# Minibinder substitutions against a Streptomyces anti-anti-sigma factor

The target is an anti-anti-sigma factor from Streptomyces.

Target sequence: MPFLSQPGEPSEPRDPPGCAVLAMPDEIDFCNAAGLLPLIMAVVEQRRDTLRLLVLDLSTTRFMDSQGARLLTAVRRGLPGAARLRVVAVPGGLPSRVLELSGLRRDVPVHDDLAEALGAVSGAAGSRRPAGGGTAGSGTAA

Starting binder: MSKKLRLEASGESMEVSEEDFDRIVRLIERRGYAVVFDVETGVVMVISSYERLPDGTVKVRIAIFPNLSAEAINYVDNNGNPSPVLIEQ

Folding the sequences together gives this model.
């Protein structure tokens, strides 16, 4: 009995409530981008009523082309209205550069690591200064 | 006359000088990719790896993007001739 219990995969799917984190493949290109979309959207559909944040984690992705950028755009457009998309990409890495060249960073927040992507979820507890202070201050009247 | 290498990716090809290819290789080794701007077309290319083939061609892994913020860039080689590519440092 003490060995419980988990739903099957005890090694952490420790998604916070309302969040889904998907590790992206090592490469995303014309060979696999179209097949990834329905897989990602199946996760979104399974959680449609509760999902508030989808994180696509590219931290181990070593290559991404323009079809990968289009995949991310399609995912963003396919999310339910209450859900947001965030991306994790290694600073200075190829996926980060591709996101710059494609223009996606303007519309989709990109974080250096998963902890930042999850920790930037709505700073209601953020009556203390937001984050790195010098960045997008929320400036809310609290 | 400098030798040129034929880079091939998925039915596309381009030629670069050996000197430019050496620069591309060093960037790939240092940071994992090189960004190359085709001066004539304004297309941006991201090159992540290469493989030399027995016939002397070089296959590359490449991402191709339209130039989203193209500005007129006057780039010339040491002889004053336009260079076909600009390699982002």
């Amino acid at each position: 009995m003490p060995f419980l219990s988990q739903p099957g995969e005890p090694s952490e799917p420790r998604d916070p409530p309302g969040c889904a984190v998907l590790a992206m493949p090592d490469e995303i290109d014309f060979c696999n981008a179209a097949g990834l979309l329905p897989l990602i959207m199946a996760v979104v559909e399974q959680r449609r009523d509760t999902l508030r944040l989808l994180v696509l984690d590219l931290s181990t992705t070593r290559f991404m082309d323009s079809q990968g950028a289009r995949l991310l755009t399609a995912v963003r457009r396919g999310l339910p209205g209450a859900a947001r998309l965030r991306v994790v990409a290694v600073p200075g890495g190829l996926p980060s550069r591709v996101l710059e060249l494609s223009g996606l960073r303007r519309d989709v927040p990109v974080h250096d690591d998963l902890a930042e992507a999850l920790g930037a979820v709505s700073g209601a507890a953020g009556s203390r200064r937001p984050a790195g202070g010098g960045t997008a201050g929320s400036g809310t009247a609290a | 006359m400098s030798k040129k290498l034929r880079l091939e990716a998925s039915g596309e090809s381009m030629e670069v000088s050996e000197e430019d290819f050496d620069r591309i290789v060093r960037l790939i080794e240092r940071r994992g990719y090189a960004v190359v701007f085709d001066v004539e077309t304004g297309v941006v290319m991201v090159i992540s790896s290469y493989e030399r083939l027995p016939d002397g061609t070089v296959k590359v892994r490449i991402a191709i993007f339209p130039n989203l913020s193209a500005e007129a860039i006057n780039y010339v080689d040491n002889n004053g001739n336009p260079s076909p590519v600009l390699i982002e440092q």

All structures and effects on binding described here are computed predictions, not laboratory measurements.

## The binder's strands and flanking loops

The first candidate makes two substitutions, F65W + E88R, in the starting binder, which is the initial reference. Binder F65, on strand 5, rests against the target's helical residues S66, V98, L101 and S102, while loop residue E88 forms a salt bridge with target R97. The candidate ranks lower. It cannot be placed reliably on the target, so its contacts are unknown. Tryptophan may be too bulky and arginine may repel R97, but the two effects cannot be separated.

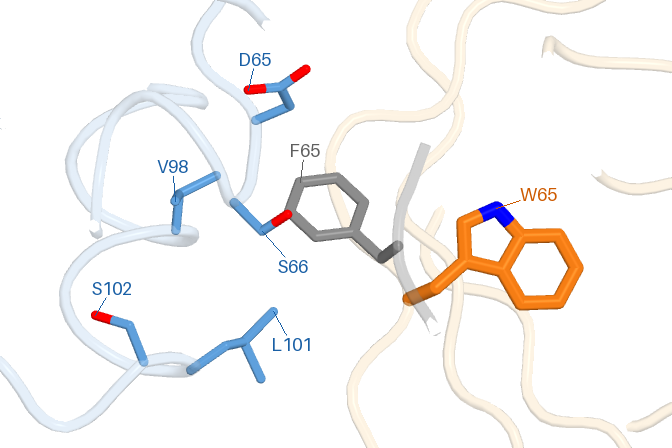
F65W is shown with the old side chain in gray, the new one in orange, and target D65, S66, V98, L101 and S102 in blue. Here and below, any dashes link polar atoms that lie close in one sampled model; the text goes by what most predictions agree on, which may be fewer bonds.

S48L replaces a small serine on binder strand 4 that lies against F63, in a target loop. Predicted binding is far weaker. No dependable bound arrangement emerges, and one plausible reading is that the strand runs too close to the target here to accommodate leucine.

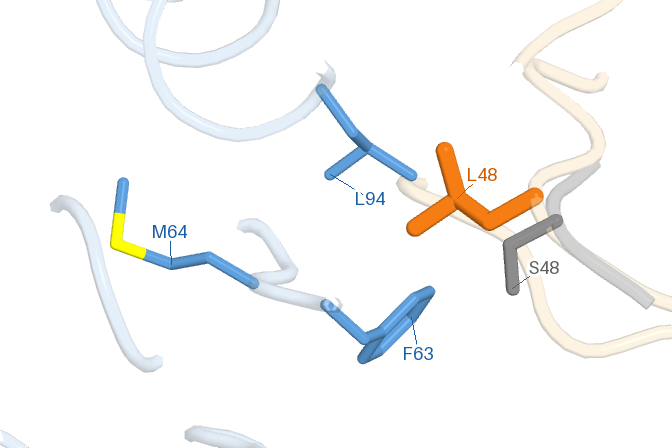
S48L is overlaid on the reference pose beside target F63, M64 and L94.

On binder strand 5, R61 makes salt bridges with target E27 and D29 and leans on target F63. The candidate carrying R61F ranks far lower, and its position on the target is uncertain. Phenylalanine could in principle still meet F63, but it cannot pair with the acidic side chains, so the missing charge is a likely cause.

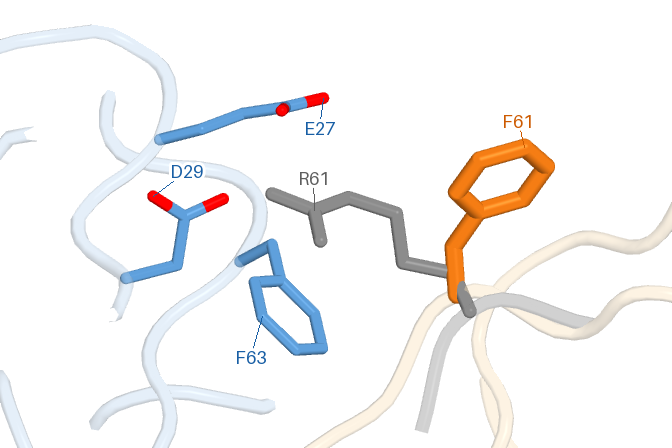
R61F appears on the reference pose with target E27, D29 and F63.

K3S + E88R changes two binder loop residues: K3, which has no lasting target contact, and E88, the partner of target R97. This pair is far inferior by the score and yields no trustworthy complex. Both candidates containing E88R fall behind, which fits repulsion between two arginines, although neither tests the charge reversal alone.

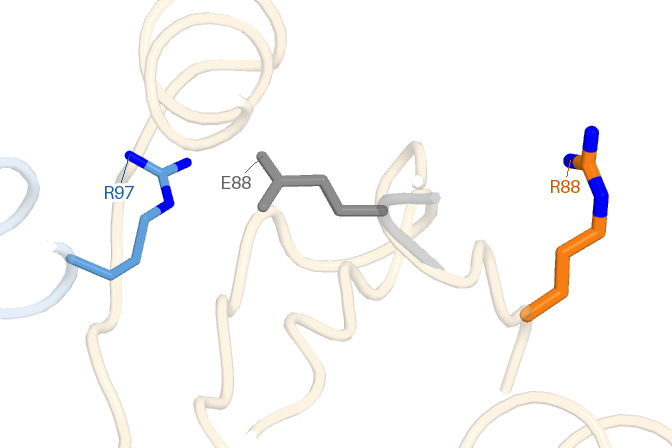
E88R is superimposed on the reference pose next to target R97.

R61K + F65M alters both the binder arginine that meets target E27, D29 and F63 and the ring that meets target S66, V98, L101 and S102. The candidate is predicted to bind much worse, with no placement firm enough to read contacts from. Lysine keeps the charge but lacks arginine's forked hydrogen-bonding group, and methionine is hydrophobic but has no flat ring. Either difference could matter.

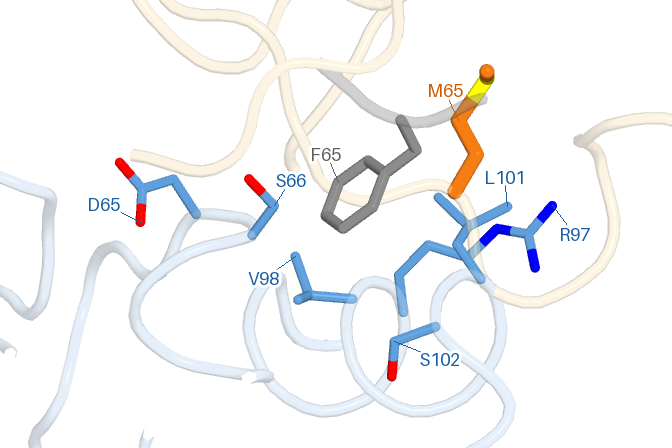
F65M is set on the reference pose among target D65, S66, R97, V98, L101 and S102.

In S10N + L68Q, both substitutions fall in binder loops. S10 has no regular partner on the target, and L68 only grazes target L101. The candidate ranks higher and becomes the reference, so both substitutions carry forward. N10 now brushes target F30, while Q68 makes no persistent contact. Such marginal changes do not explain the gain or show which substitution supplies it.

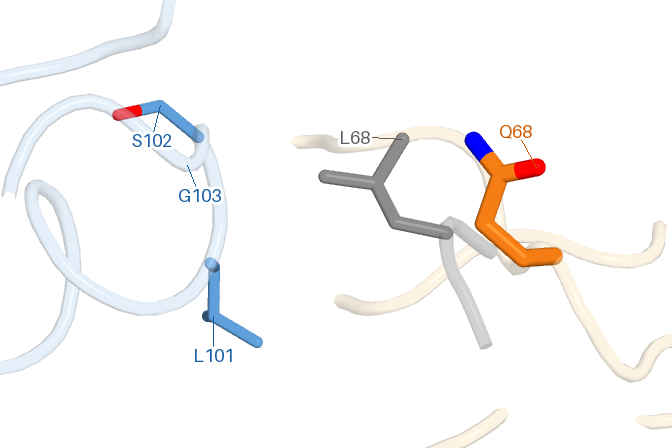
L68Q is shown near target L101, S102 and G103.

## The surface facing target F63, L94 and R97

V35W puts a large ring system on binder strand 3, where valine makes only light contact with target R97. Predicted binding is much weaker, and the model no longer settles on a convincing complex. Tryptophan may crowd R97, which also contacts binder Y33 and E88.

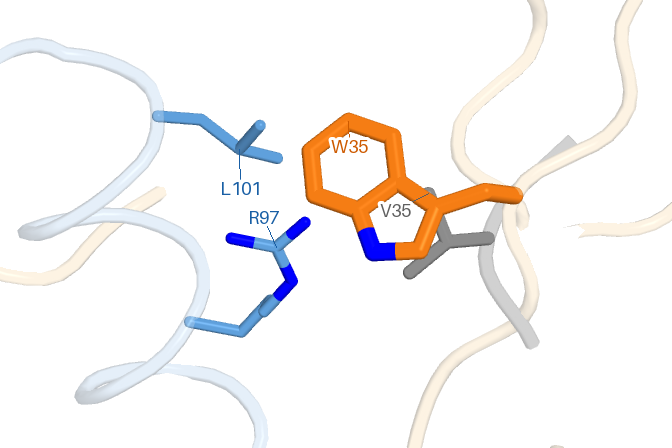
V35W is overlaid on the reference pose with target R97 and L101.

S48G removes the binder side chain that sits against target F63. This candidate is far superior by the score and takes over as the reference. G48 only skims target F63 and L94, but binder V46 now reaches target V98, and the backbone of binder A72 gains a hydrogen bond to target R97. Binder F65 gives up its contact with target S66. With glycine ahead of serine and leucine behind it, the likely explanation is that less bulk lets the surrounding surface seat better.

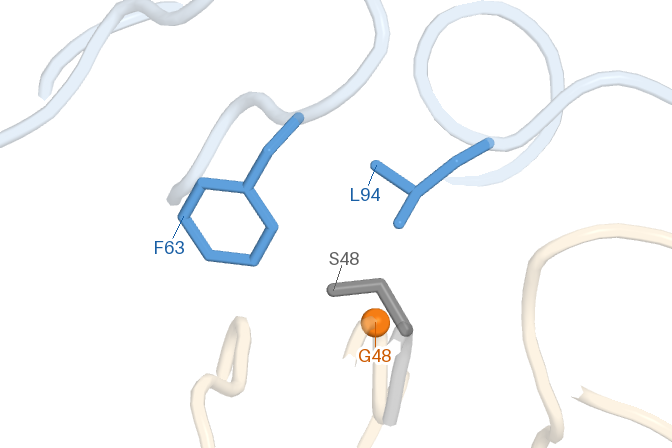
S48G is shown alongside target F63 and L94.

I73D places a negative charge in a binder loop, where isoleucine lightly touches target R97. The candidate ranks lower. D73 forms no stable contact, despite the possibility of pairing with arginine. Binder F65 regains target S66, but binder A72 loses its hydrogen bond to R97 and binder Y33 stops packing against target G92. Isoleucine may help hold its loop in the shape that presents the neighboring A72 backbone.

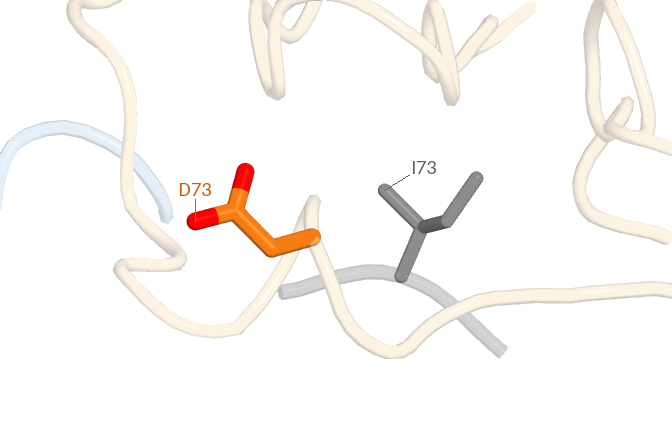
I73D is shown with the reference binder laid onto the candidate's pose and no target residue near enough to draw.

## The aromatic contacts and their surroundings

F65M, this time alone, exchanges the binder ring lying against target V98, L101 and S102 for a flexible chain. The result is predicted to bind far worse. M65 has no sustained contact and the binder shifts on the target. Binder Y33 loses both its hydrogen bond and its packing with target G92, and binder V44 leaves L101. These distant losses suggest that the ring helps position the whole binder.

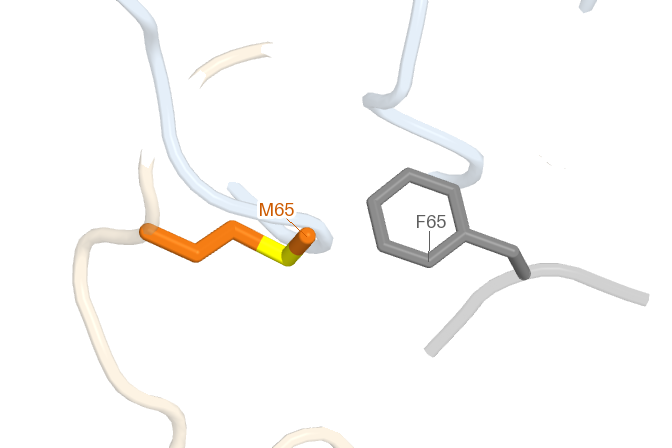
F65M is shown with the reference binder superimposed on the candidate's pose and no target residue within drawing range.

Y33F removes just a hydroxyl group. In the reference, this binder loop tyrosine hydrogen-bonds to the backbone of target G92 and nestles against G92, G93, L94 and R97. The candidate ranks far lower. F33 keeps all that packing, and binder V35 gains packing against R97, but the bond to G92 is gone, as is the one from binder A72 to R97. The hydroxyl probably fixes the alignment of the two surfaces in a way that a ring alone cannot.

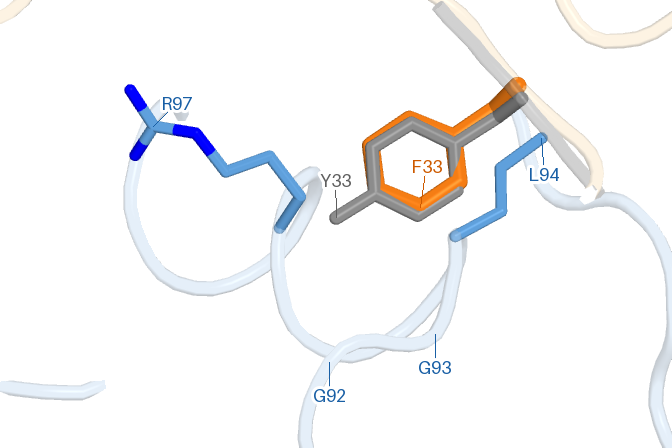
Y33F is shown with target G92, G93, L94 and R97.

V16I + G48S enlarges a valine on binder strand 2 that has no consistent target contact, and restores serine where glycine skims target F63 and L94. Predicted binding is weaker. I16 likewise finds no partner, S48 again presses on F63, and binder F65 recovers target S66. The earlier single substitution at position 48 makes serine the likelier cause, though a contribution from V16I cannot be excluded.

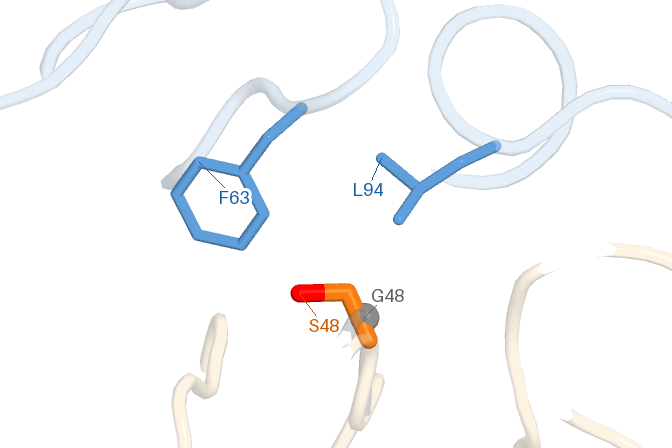
G48S is shown beside target F63 and L94.

With I73F, an aromatic ring replaces the binder isoleucine that grazes target R97. The candidate is inferior by the score. F73 finds a hydrophobic partner in target L101, yet the hydrogen bond between the binder A72 backbone and R97 disappears. Aspartate and phenylalanine both lose this bond despite their different chemistry, which supports the idea that isoleucine helps shape the loop.

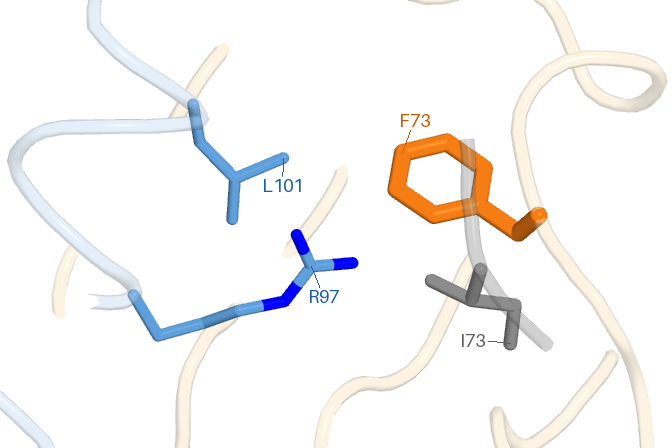
I73F is shown with target R97 and L101.

## Along binder strands 4 and 5

I62A shortens a side chain on binder strand 5 that has glancing contact with target F63 and D65. The candidate is predicted to bind better and is carried forward as the reference. A62 keeps the same faint contacts, while neighboring binder A63 gains packing against target V98 and binder V44 loses target L101. The smaller residue may let the strand settle differently, although this exchange of contacts does not clearly account for the gain.

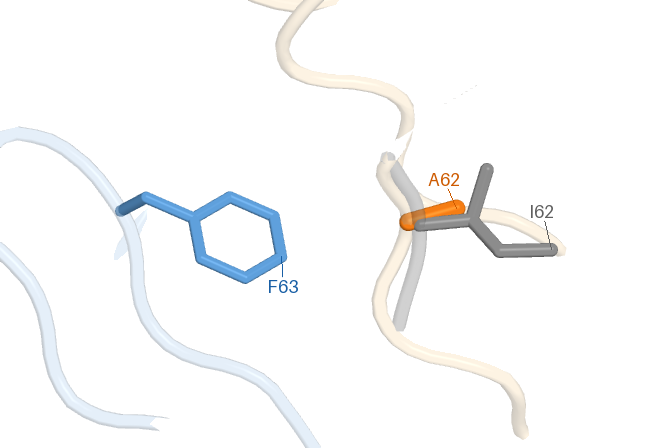
I62A is shown next to target F63.

F65D introduces a carboxylate where the binder's ring covers target V98, L101 and S102. The candidate ranks much lower. The new aspartate only brushes target S66, L101 and S102. The backbone of binder I64 gains a hydrogen bond to S66, while binder A72 loses its bond to target R97. A short, charged side chain probably cannot cover this largely nonpolar patch, and would be costly to shield from water there.

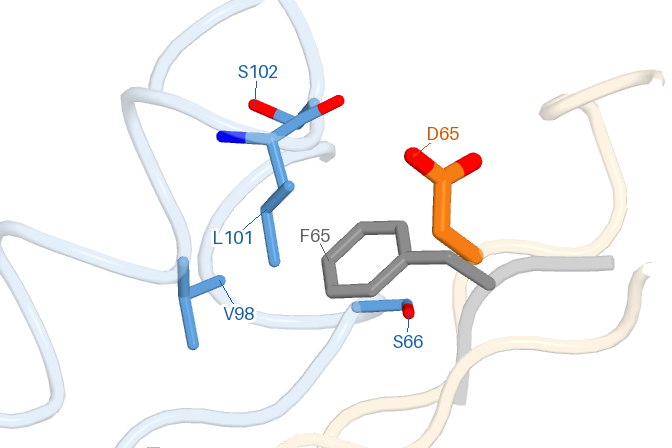
F65D is shown among target S66, V98, L101 and S102.

I47Y changes a residue on binder strand 4 that lies between V46 and G48 but has no regular contact of its own with the target. Predicted binding is weaker. Y47 also stays out of the interface, so the contacts offer no explanation. Because side chains alternate sides along a strand, this one may face into the binder, where tyrosine could disturb the fold.

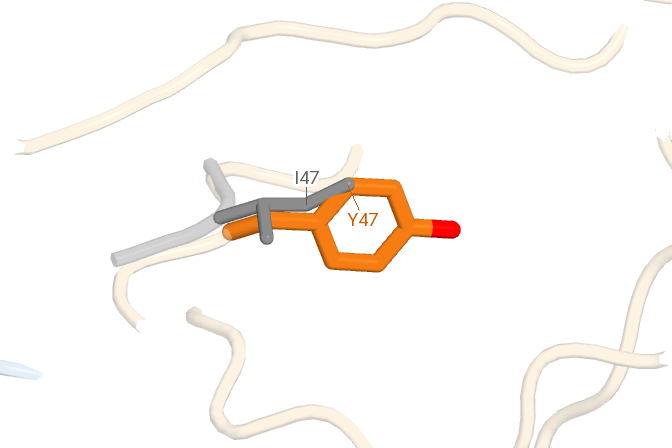
I47Y is shown with no target residue close enough to include.

F65V + A72I replaces the binder ring on target V98, L101 and S102, together with the loop alanine whose backbone bonds to target R97. This candidate is inferior to the reference by the score. V65 reaches only L101, and I72 keeps no stable contact. Reduced hydrophobic coverage and the lost hydrogen bond are both plausible causes, and their shares cannot be told apart.

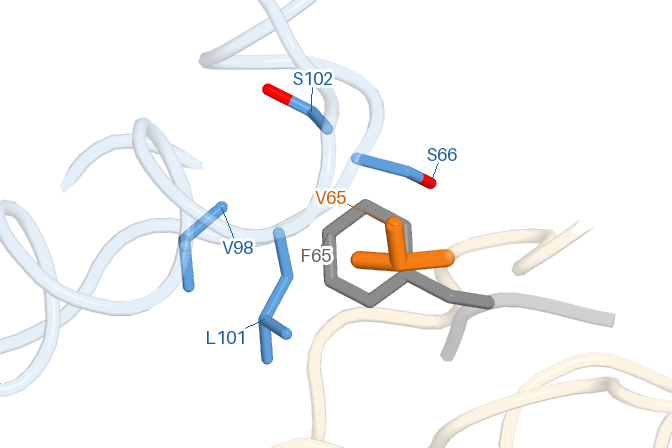
F65V is shown with target S66, V98, L101 and S102.

## The interface as a whole

The best design in the series carries S10N + S48G + I62A + L68Q. It ranks far higher than the starting binder, and its interface is predicted with confidence.

Final binder: MSKKLRLEANGESMEVSEEDFDRIVRLIERRGYAVVFDVETGVVMVIGSYERLPDGTVKVRAAIFPNQSAEAINYVDNNGNPSPVLIEQ

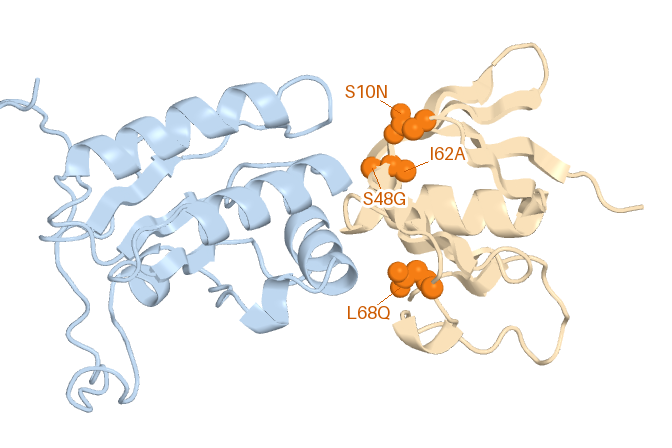
The final complex is shown with the target in pale blue, the binder in pale orange, and side chains that differ from the start as orange spheres.

The predictions favor a binder that covers the target's helical patch of L94, V98 and L101 with two aromatic rings and compact nonpolar side chains. At binder position 65, phenylalanine covers V98, L101 and S102 and far outranks methionine or aspartate. At position 33, tyrosine is preferred because it appears to serve twice, with its ring against L94 and R97 and its hydroxyl bonded to the G92 backbone. Binder V46 and A63 complete this surface, though neither is varied here.

Around the patch, the favored design matches the target's charges: binder R61 pairs with target E27 and D29, and binder E88 with target R97. The evidence is firmer for R61, since E88 changes only alongside other residues. R97 also bonds to the binder A72 backbone, an arrangement kept with isoleucine at position 73 and lost with aspartate or phenylalanine.

Opposite target F63, the predictions prefer very small binder residues, glycine at 48 and alanine at 62. They argue against added bulk at binder positions 35, 47 and 48, and against giving up the hydroxyl of Y33, the charged side chain of R61 or the ring of F65.